A histidine on an exposed stretch of strand, followed by a second histidine and an aspartate, marked out this site on a DUF1491 family protein from Alphaproteobacteria. The binder was a nanobody, numbered here sequentially along its chain. Every structure and outcome was computed, and none was measured.

The target sequence: MVGRKDLSQRGSVTGKKTVGVPIFNLMSRLTTTMLVAGVMAEANQERVTMVLEHRGDNDRGAILVKLENSDGMMRVEARHHDPDKGAVWAAIHQDDWIESHVATGLVEKQMRYDADCWVVAIETSRGTNPFAQYDRDHI

The starting nanobody: EVQLVESGGGLVQAGGSLRLSCVASGITISKNTMAWYRQPPGNERDWVATILGSITMYADSVKGRFTVSRDNAKNTLYLQMNSLEPEDTATYYCWDDDNEIWGQGTLVTVSS

Modelled complex:
Amino acid sequence: MVGRKDLSQRGSVTGKKTVGVPIFNLMSRLTTTMLVAGVMAEANQERVTMVLEHRGDNDRGAILVKLENSDGMMRVEARHHDPDKGAVWAAIHQDDWIESHVATGLVEKQMRYDADCWVVAIETSRGTNPFAQYDRDHI
Amino acid sequence: EVQLVESGGGLVQAGGSLRLSCVASGITISKNTMAWYRQPPGNERDWVATILGSITMYADSVKGRFTVSRDNAKNTLYLQMNSLEPEDTATYYCWDDDNEIWGQGTLVTVSS
């Protein structure tokens, strides 16, 4: 198919300069926008249906993921930082799978509290979270 | 000076309950991502629970038994621990993810 060059090779890519300092390494931080885009690109290659329902803060927005299984049941996960293990994902509800209207209510409640959060909806046959896979595969 | 101070630990029988408190000073925690961690004797520190805005999240080992909450008027994070098991024995730490600050810890011992 199309032989598009993937820029995933490991190496610093220079972006912007800070005056008087060769600090290209300071431009390597991954924004939330770049993380979401990376996950969506990988999910597309694996034929996972993924929809960005709400865009949050470009740099540091929190991320909510709505997982829908083949029965139409939902699981809502949020990303949290573990100081030893890095990014960790966990459900924001006690039951394993919940009804769609319950999931919608939880997400709407969080969006009223923090309008800068991202919401991504994902259809998954096995309940796997592509964001969790991406975090495990990328540092 | 910014600090988090945990309290409420102690010795409790299996099946019992405790409520841990984490009082913040020098910062306001009402909008911060806050968490509880625990370190069992001789083991690595494990995540227990997180509160993020209106969201609460729990490790599988404590779901249904533990509840994280906060009281903004008192600038205090809580962990209500019910149906305690000997495996819950650990030093419990409060963590403020926004400021990257640990508390000093409070010891919980659950006897069989």
């Amino acid at each position: 198919m199309v032989g598009r060059k993937d820029l995933s090779q490991r190496g610093s890519v220079t972006g912007k300069k800070t005056v008087g300092v060769p600090i290209f390494n300071l431009m390597s931080r991954l924004t939330t926008t770049m993380l979401v885009a990376g996950v969506m690109a990988e999910a597309n290659q694996e034929r996972v249906t993924m929809v960005l329902e709400h865009r949050g803060d470009n740099d540091r927005g929190a991320i909510l993921v709505k997982l829908e299984n083949s029965d139409g049941m939902m699981r809502v996960e949020a990303r949290h930082h573990d100081p030893d293990k890095g990014a960790v994902w966990a459900a924001i509800h006690q039951d394993d799978w919940i009804e769609s209207h319950v999931a919608t209510g939880l997400v709407e409640k969080q969006m009223r509290y923090d309008a800068d959060c991202w919401v991504v909806a994902i259809e998954t046959s096995r309940g796997t979270n592509p964001f969790a896979q991406y975090d495990r595969d990328h540092i | 000076e910014v600090q988090l101070v945990e309290s409420g630990g102690g010795l409790v029988q299996a099946g019992g309950s405790l409520r841990l408190s984490c009082v913040a000073s020098g910062i306001t925690i009402s909008k911060n991502t806050m968490a509880w961690y625990r370190q069992p004797p001789g083991n690595e520190r494990d995540w227990v629970a997180t509160i993020l805005g209106s969201i609460t999240m729990y490790a599988d080992s404590v779901k249904g038994r533990f509840t994280v909450s906060r009281d903004n008027a008192k600038n205090t994070l809580y962990l209500q621990m019910n149906s305690l098991e000997p495996e819950d024995t650990a030093t419990y730490y409060c963590w403020d993810d926004d400021n990257e600050i640990w508390g000093q810890g409070t010891l919980v011992t659950v006897s069989s």

That histidine was the target's His80. In the starting model, the nanobody's CDR2 loop reached from it to the target helix bearing Gln110 and Tyr113, while the framework and CDR3 met target residues His81 to Asp84. Each mutant was built on the running best and compared with it.

## Positions 53 and 54

Gly53Lys with Ser54Thr, both in CDR2, ranked higher and became the running best. Glycine had only grazed the target, whereas lysine formed a salt bridge with its Asp114. Threonine kept a hydrogen bond to target Gln110, lost the backbone one, and leaned on Tyr113 instead of Lys109. The pose shifted, and either replacement could have supplied the gain.

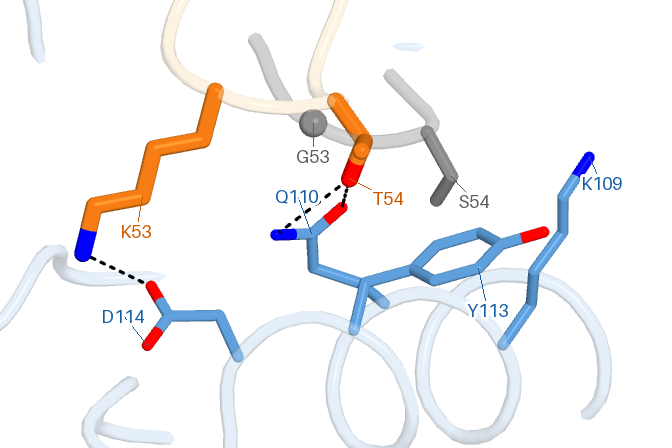
Gly53Lys and Ser54Thr near target Lys109, Gln110, Tyr113 and Asp114, with old side chains gray, new ones orange and target residues blue. In every panel, a dashed line is a polar contact in that particular model; some don't hold up in repeat predictions, and the text doesn't count them.

## Positions 52 and 58

Leu52His with Tyr58Gln was strongly disfavored by the calculation. Leucine had brushed target Ala62 and Arg79, but histidine found no lasting partner. Glutamine did gain a hydrogen bond to target Gln94, yet the pose moved and binder Ile55 lost touch with target Ala78. Disturbed CDR2 packing may have outweighed the new bond.

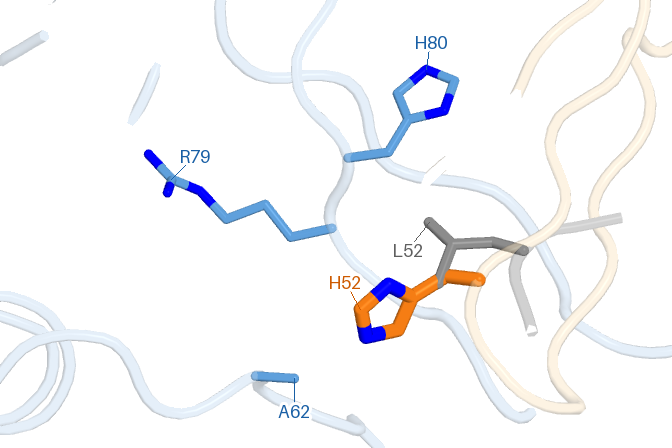
Leu52His near target Ala62, Arg79 and His80.

## Positions 97 and 100

Asp97Asn with Glu100Gln, which removed two negative charges from CDR3, ranked lower. Aspartate had hydrogen-bonded to target His81, which asparagine hardly reached, and position 100 had no stable contact either way. Elsewhere, binder Tyr58 settled against target Gln94 while Ile55 left target Ala78. The cost could not be assigned to one change.

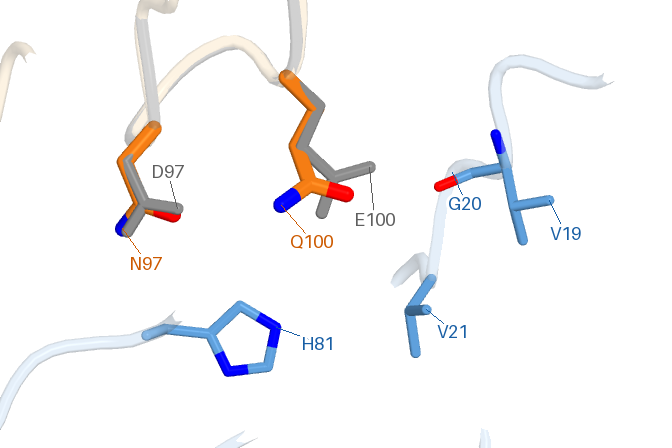
Asp97Asn and Glu100Gln with target Val19, Gly20, Val21 and His81, the old binder laid onto the new pose.

## Positions 56 and 58

The mutant carrying Thr56Asn and Tyr58Phe was predicted to bind more weakly. Before and after, these CDR2 positions only skimmed the target, near Ile92 and Gln94 respectively. The pose shifted, but the contacts offered no clear explanation.

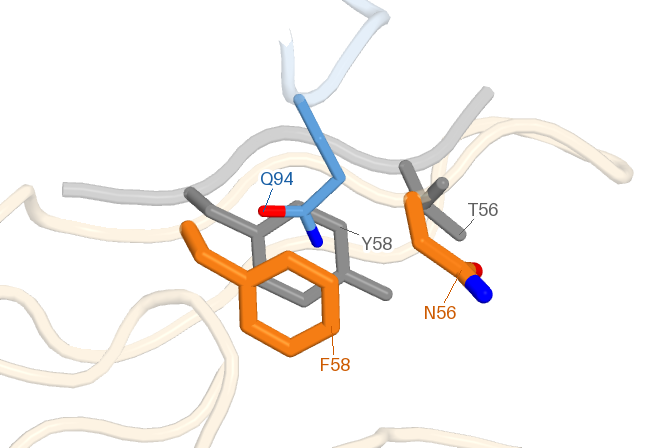
Thr56Asn and Tyr58Phe with target Gln94.

## Positions 95 and 97

Trp95Ile with Asp97Gln ranked far lower, and no reliable complex emerged. Tryptophan had rested against target Pro83, and aspartate had bonded to target His81. A broad aromatic ring makes a good seat for proline, so the smaller isoleucine may have undermined this patch, though it was not tested alone.

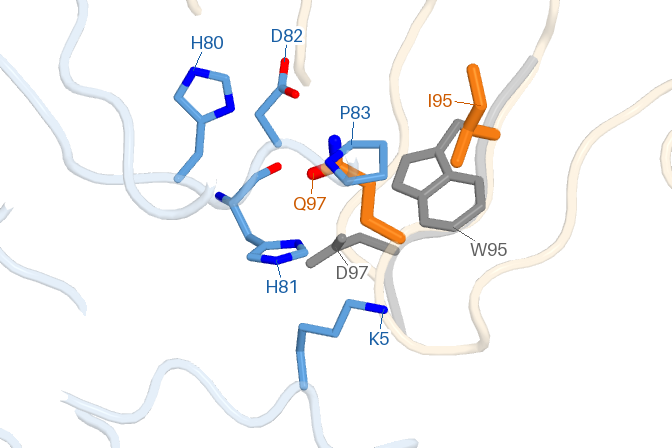
Trp95Ile and Asp97Gln laid onto the earlier pose, near target His80, His81, Asp82 and Pro83.

## Position 50

Thr50Leu was heavily disfavored, leaving the nanobody without a dependable placement. This CDR2 threonine had both pressed against target His80 and hydrogen-bonded to it. Leucine is bulkier and has no hydroxyl, which suggested a need for a small polar partner beside the histidine ring.

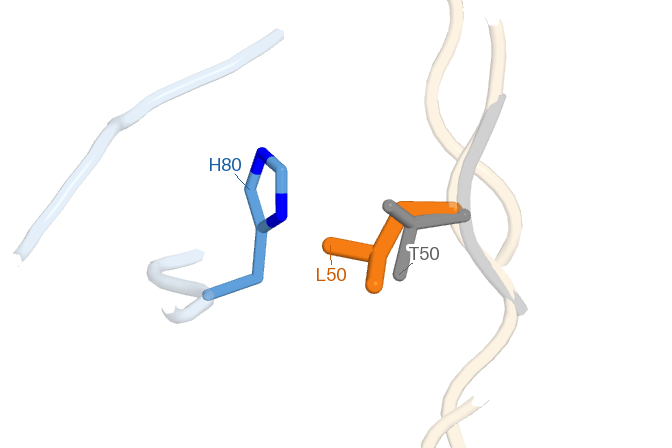
Thr50Leu laid onto the earlier pose beside target His80.

## Positions 31 and 53

Lys31Asn with Lys53Gln was predicted to bind more tightly, and both were carried forward. In CDR1, asparagine lightly touched target Tyr113, where lysine had made no steady contact. Gln53 traded the salt bridge for hydrogen bonds to target Gln110 and Asp114, and also lay against Tyr113. As the pose adjusted, binder Thr54 gained a backbone bond to target Gln110. An amide can both donate and accept hydrogen bonds, which may suit this polar helix, although the two replacements were not separated.

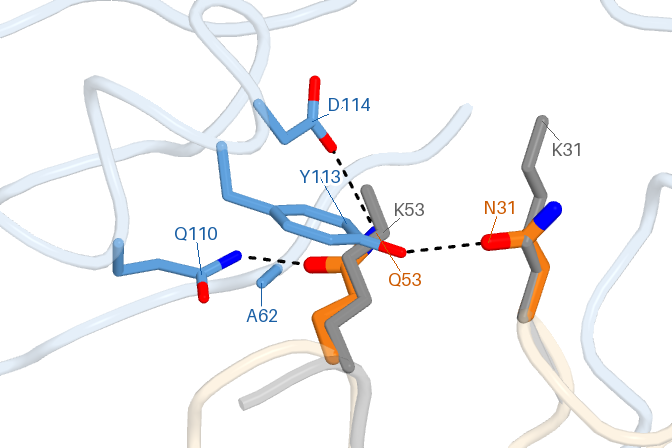
Lys31Asn and Lys53Gln with target Ala62, Gln110, Tyr113 and Asp114, the old binder laid onto the new pose.

## Position 57

With Met57Leu in CDR2, predicted binding became much weaker. Leucine met the same target residues as methionine: Ala78, His80, Ala90 and Ile92. However, the pose shifted and binder Thr54 lost its backbone bond to target Gln110. The flexible, unbranched methionine probably fitted this surface in a way that a branched side chain could not.

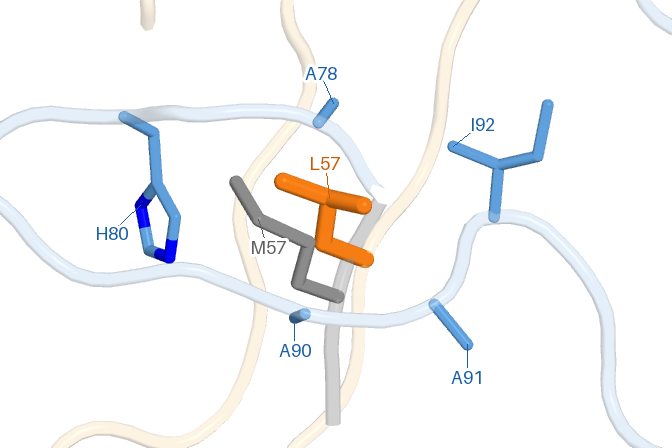
Met57Leu among target Ala78, His80, Ala90, Ala91 and Ile92.

## Positions 31 and 98

Asn31Glu with Asp98Pro left the ranking essentially unchanged, so the running best stayed. Glutamate turned a glancing contact with target Tyr113 into a hydrogen bond, with no evident net benefit. Position 98, in CDR3, held no steady contact as either residue.

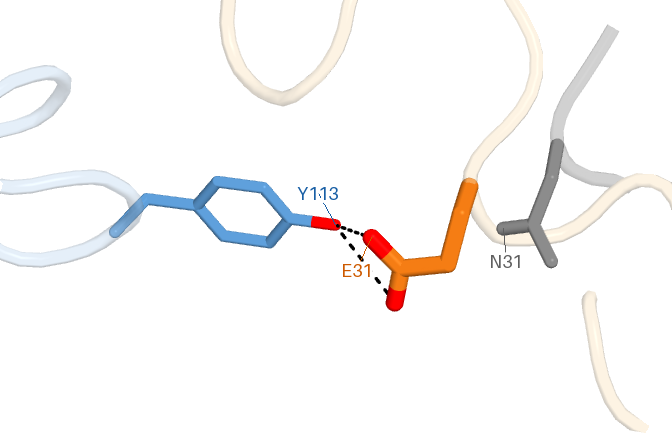
Asn31Glu beside target Tyr113.

## Positions 50 and 98

The calculation strongly disfavored Thr50Gly with Asp98Ser and found no convincing pose. Glycine removed the side chain that had bonded to and packed against target His80. Since Asp98 had no stable partner and had just been exchanged without apparent harm, position 50 was the likelier cause.

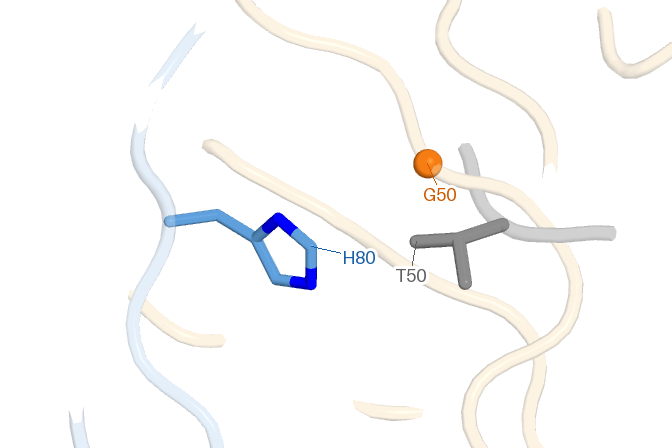
Thr50Gly beside target His80.

## Position 53

Gln53Arg ranked about level with the running best and was not kept. Arginine restored a salt bridge to target Asp114 but gave up glutamine's contacts with Gln110 and Tyr113. In the shifted pose, binder Leu52 met target His80, while Thr54 lost its backbone bond to target Gln110. The gains and losses apparently balanced.

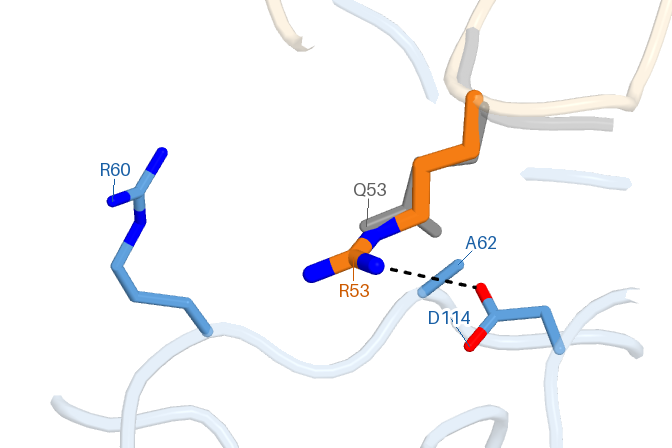
Gln53Arg with target Arg60, Ala62 and Asp114, the old binder laid onto the new pose.

## Positions 53 and 100

Gln53Met with Glu100Trp was predicted to bind far more weakly. Methionine could not reproduce glutamine's hydrogen bonds to target Gln110 and Asp114, and tryptophan abolished a salt bridge that Glu100 made with target Lys17 in the running best. Neither new residue found a steady contact, the pose moved, and the backbone bond from binder Thr54 was lost. Either polar loss could have mattered.

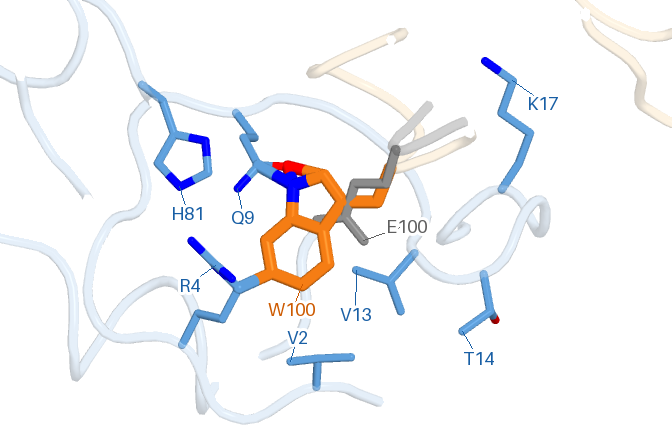
Glu100Trp with target residues including Arg4, Lys17 and His81.

## Position 31

Asn31Val made no appreciable difference to the ranking and was set aside. Valine grazed target Tyr113 just as asparagine had. Together with the glutamate mutant, this suggested a tolerant position at the rim of the interface.

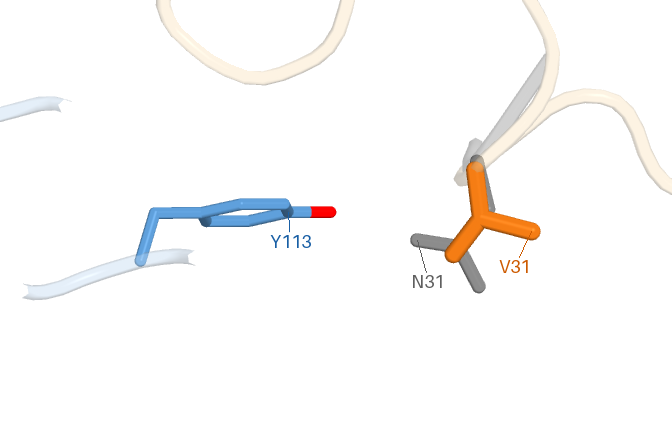
Asn31Val beside target Tyr113.

## Position 52

Leu52Thr ranked much lower, with no trustworthy pose. Leucine had made only faint contacts with target Ala62, Arg79, His80 and Gln110, too little to explain such a drop. Because the histidine mutant had also fared badly, leucine's nonpolar bulk may have helped to hold CDR2 in shape.

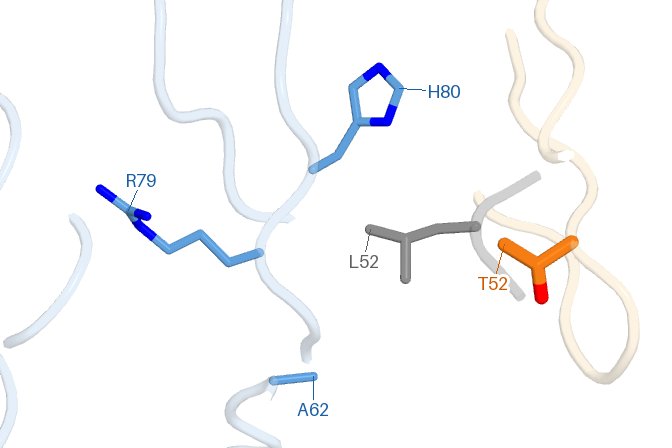
Leu52Thr near target Ala62, Arg79 and His80.

## Positions 55 and 56

Ile55Ser with Thr56Asn was sharply disfavored, and the binder could not be placed with confidence. Isoleucine had nestled among target Leu64, Ala78, Ile92 and Gln110, a largely hydrophobic patch that a small polar serine would fill poorly. Thr56 had been peripheral, but asparagine there had appeared in an earlier disfavored mutant and may have contributed.

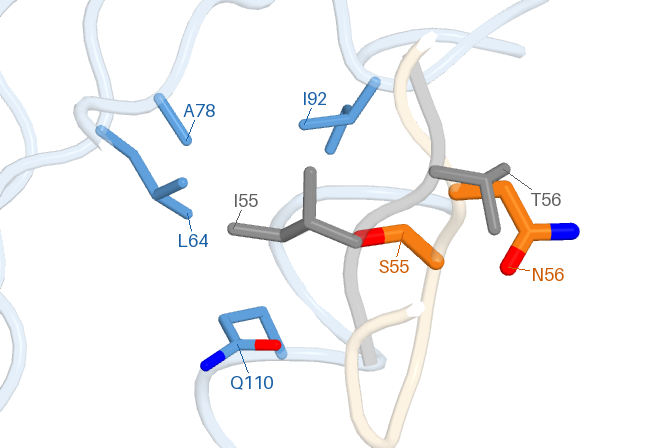
Ile55Ser and Thr56Asn near target Leu64, Ala78, Ile92 and Gln110.

## Positions 30 and 50

Ser30Gly with Thr50Ile fell far down the ranking and yielded no credible complex. Ser30, in CDR1, had no steady target contact in the running best. Isoleucine kept threonine's branching but lost the hydroxyl for bonding to target His80. That loss was shared with leucine and glycine, making it a plausible common cause.

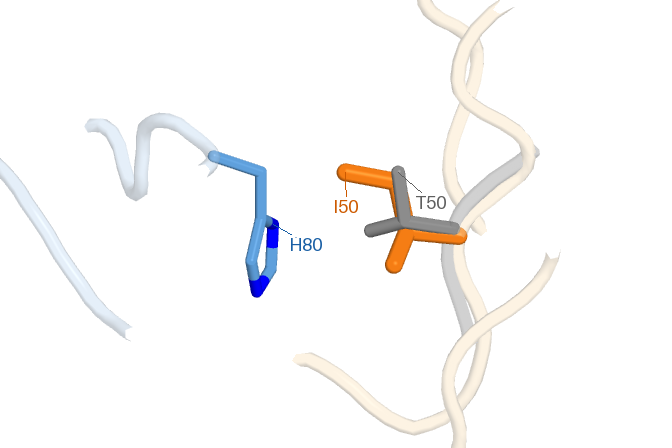
Thr50Ile laid onto the earlier pose beside target His80.

## Position 58

Tyr58His was favored by the calculation and became the running best. Tyrosine had lain against target Gln94, whereas histidine only brushed it and Ala91. Meanwhile, the binder's framework residue Phe66 gained a backbone hydrogen bond to target Gln94. The smaller ring may have made room for this, although glutamine's earlier showing, paired with Leu52His, left any general size rule unproven.

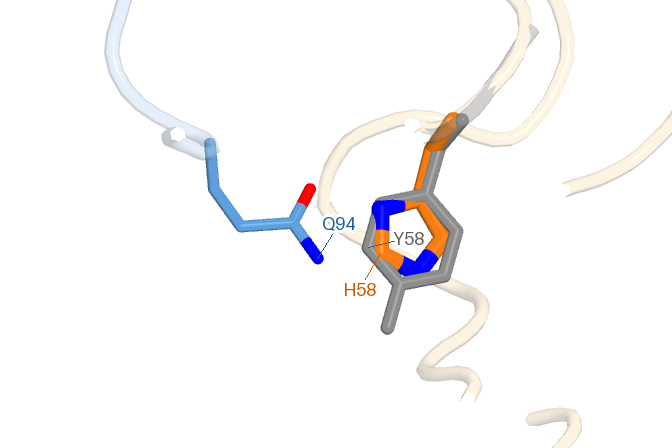
Tyr58His beside target Gln94.

## Positions 56 and 97

Thr56Ile with Asp97Ala neither raised nor lowered the ranking noticeably, and was not carried forward. Isoleucine skimmed target Ala91, Ile92 and His93 as threonine had. Alanine gave up the hydrogen bond to target His81, but binder Trp95 came to rest against that histidine, perhaps compensating. The aspartate's bond therefore seemed dispensable, at least in this pairing.

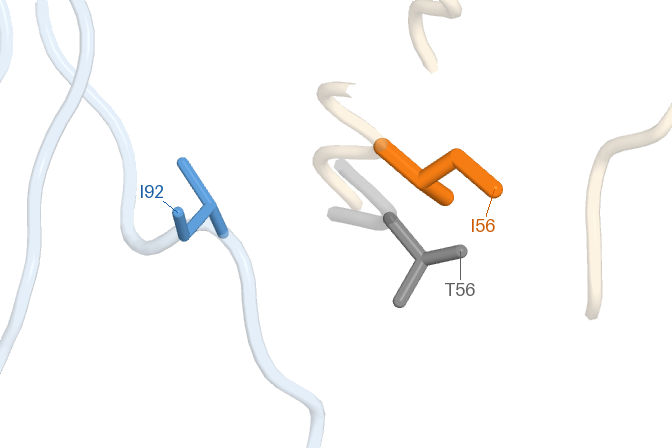
Thr56Ile beside target Ile92.

## What the predictions favored

The best design overall was the Tyr58His mutant, which differed from the start by Lys31Asn, Gly53Gln, Ser54Thr and Tyr58His. It ranked far higher than the starting nanobody, and its interface was predicted with confidence.

Its sequence: EVQLVESGGGLVQAGGSLRLSCVASGITISNNTMAWYRQPPGNERDWVATILQTITMHADSVKGRFTVSRDNAKNTLYLQMNSLEPEDTATYYCWDDDNEIWGQGTLVTVSS

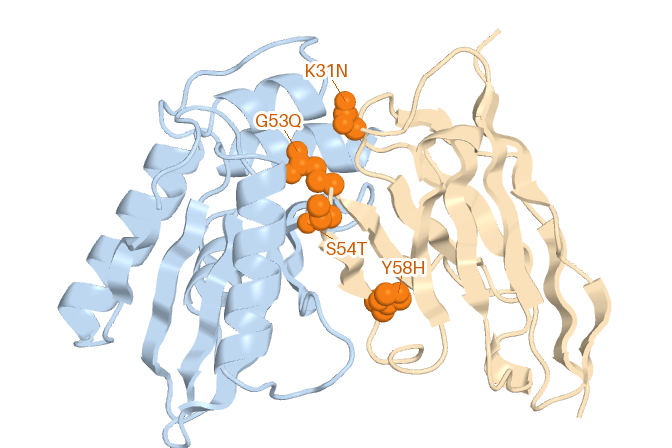
The final complex, with the target pale blue, the binder pale orange and side chains that differ from the start as orange spheres.

The predictions favored a binder anchored through CDR2, with a small hydroxyl-bearing Thr50 against target His80, a flexible Met57 across target Ala78, Ala90 and Ile92, and a hydrophobic Ile55 near target Leu64. Leu52 was preferred despite its light contacts. Facing target Gln110, Tyr113 and Asp114, they favored a long polar side chain at binder position 53, glutamine or arginine, with Thr54 alongside.

At the edges, His58 was favored near target Gln94, which bonded to the framework backbone. The binder's aromatic Tyr37, Trp95 and Trp102 cradled target Pro83, Trp47 lay against target His80, and Arg45 paired with target Asp84, although of these only Trp95 was ever varied. Binder position 31 accepted varied chemistry.

The clearest things to avoid were removing the hydroxyl at 50, placing leucine at 57 and making 52 small and polar. Paired replacements also argued, less directly, against shrinking Ile55 or Trp95 and against stripping polarity from 53 and 100. An added hydrogen bond or salt bridge did not by itself promise tighter predicted binding, and the favored designs all preserved the packing around target His80.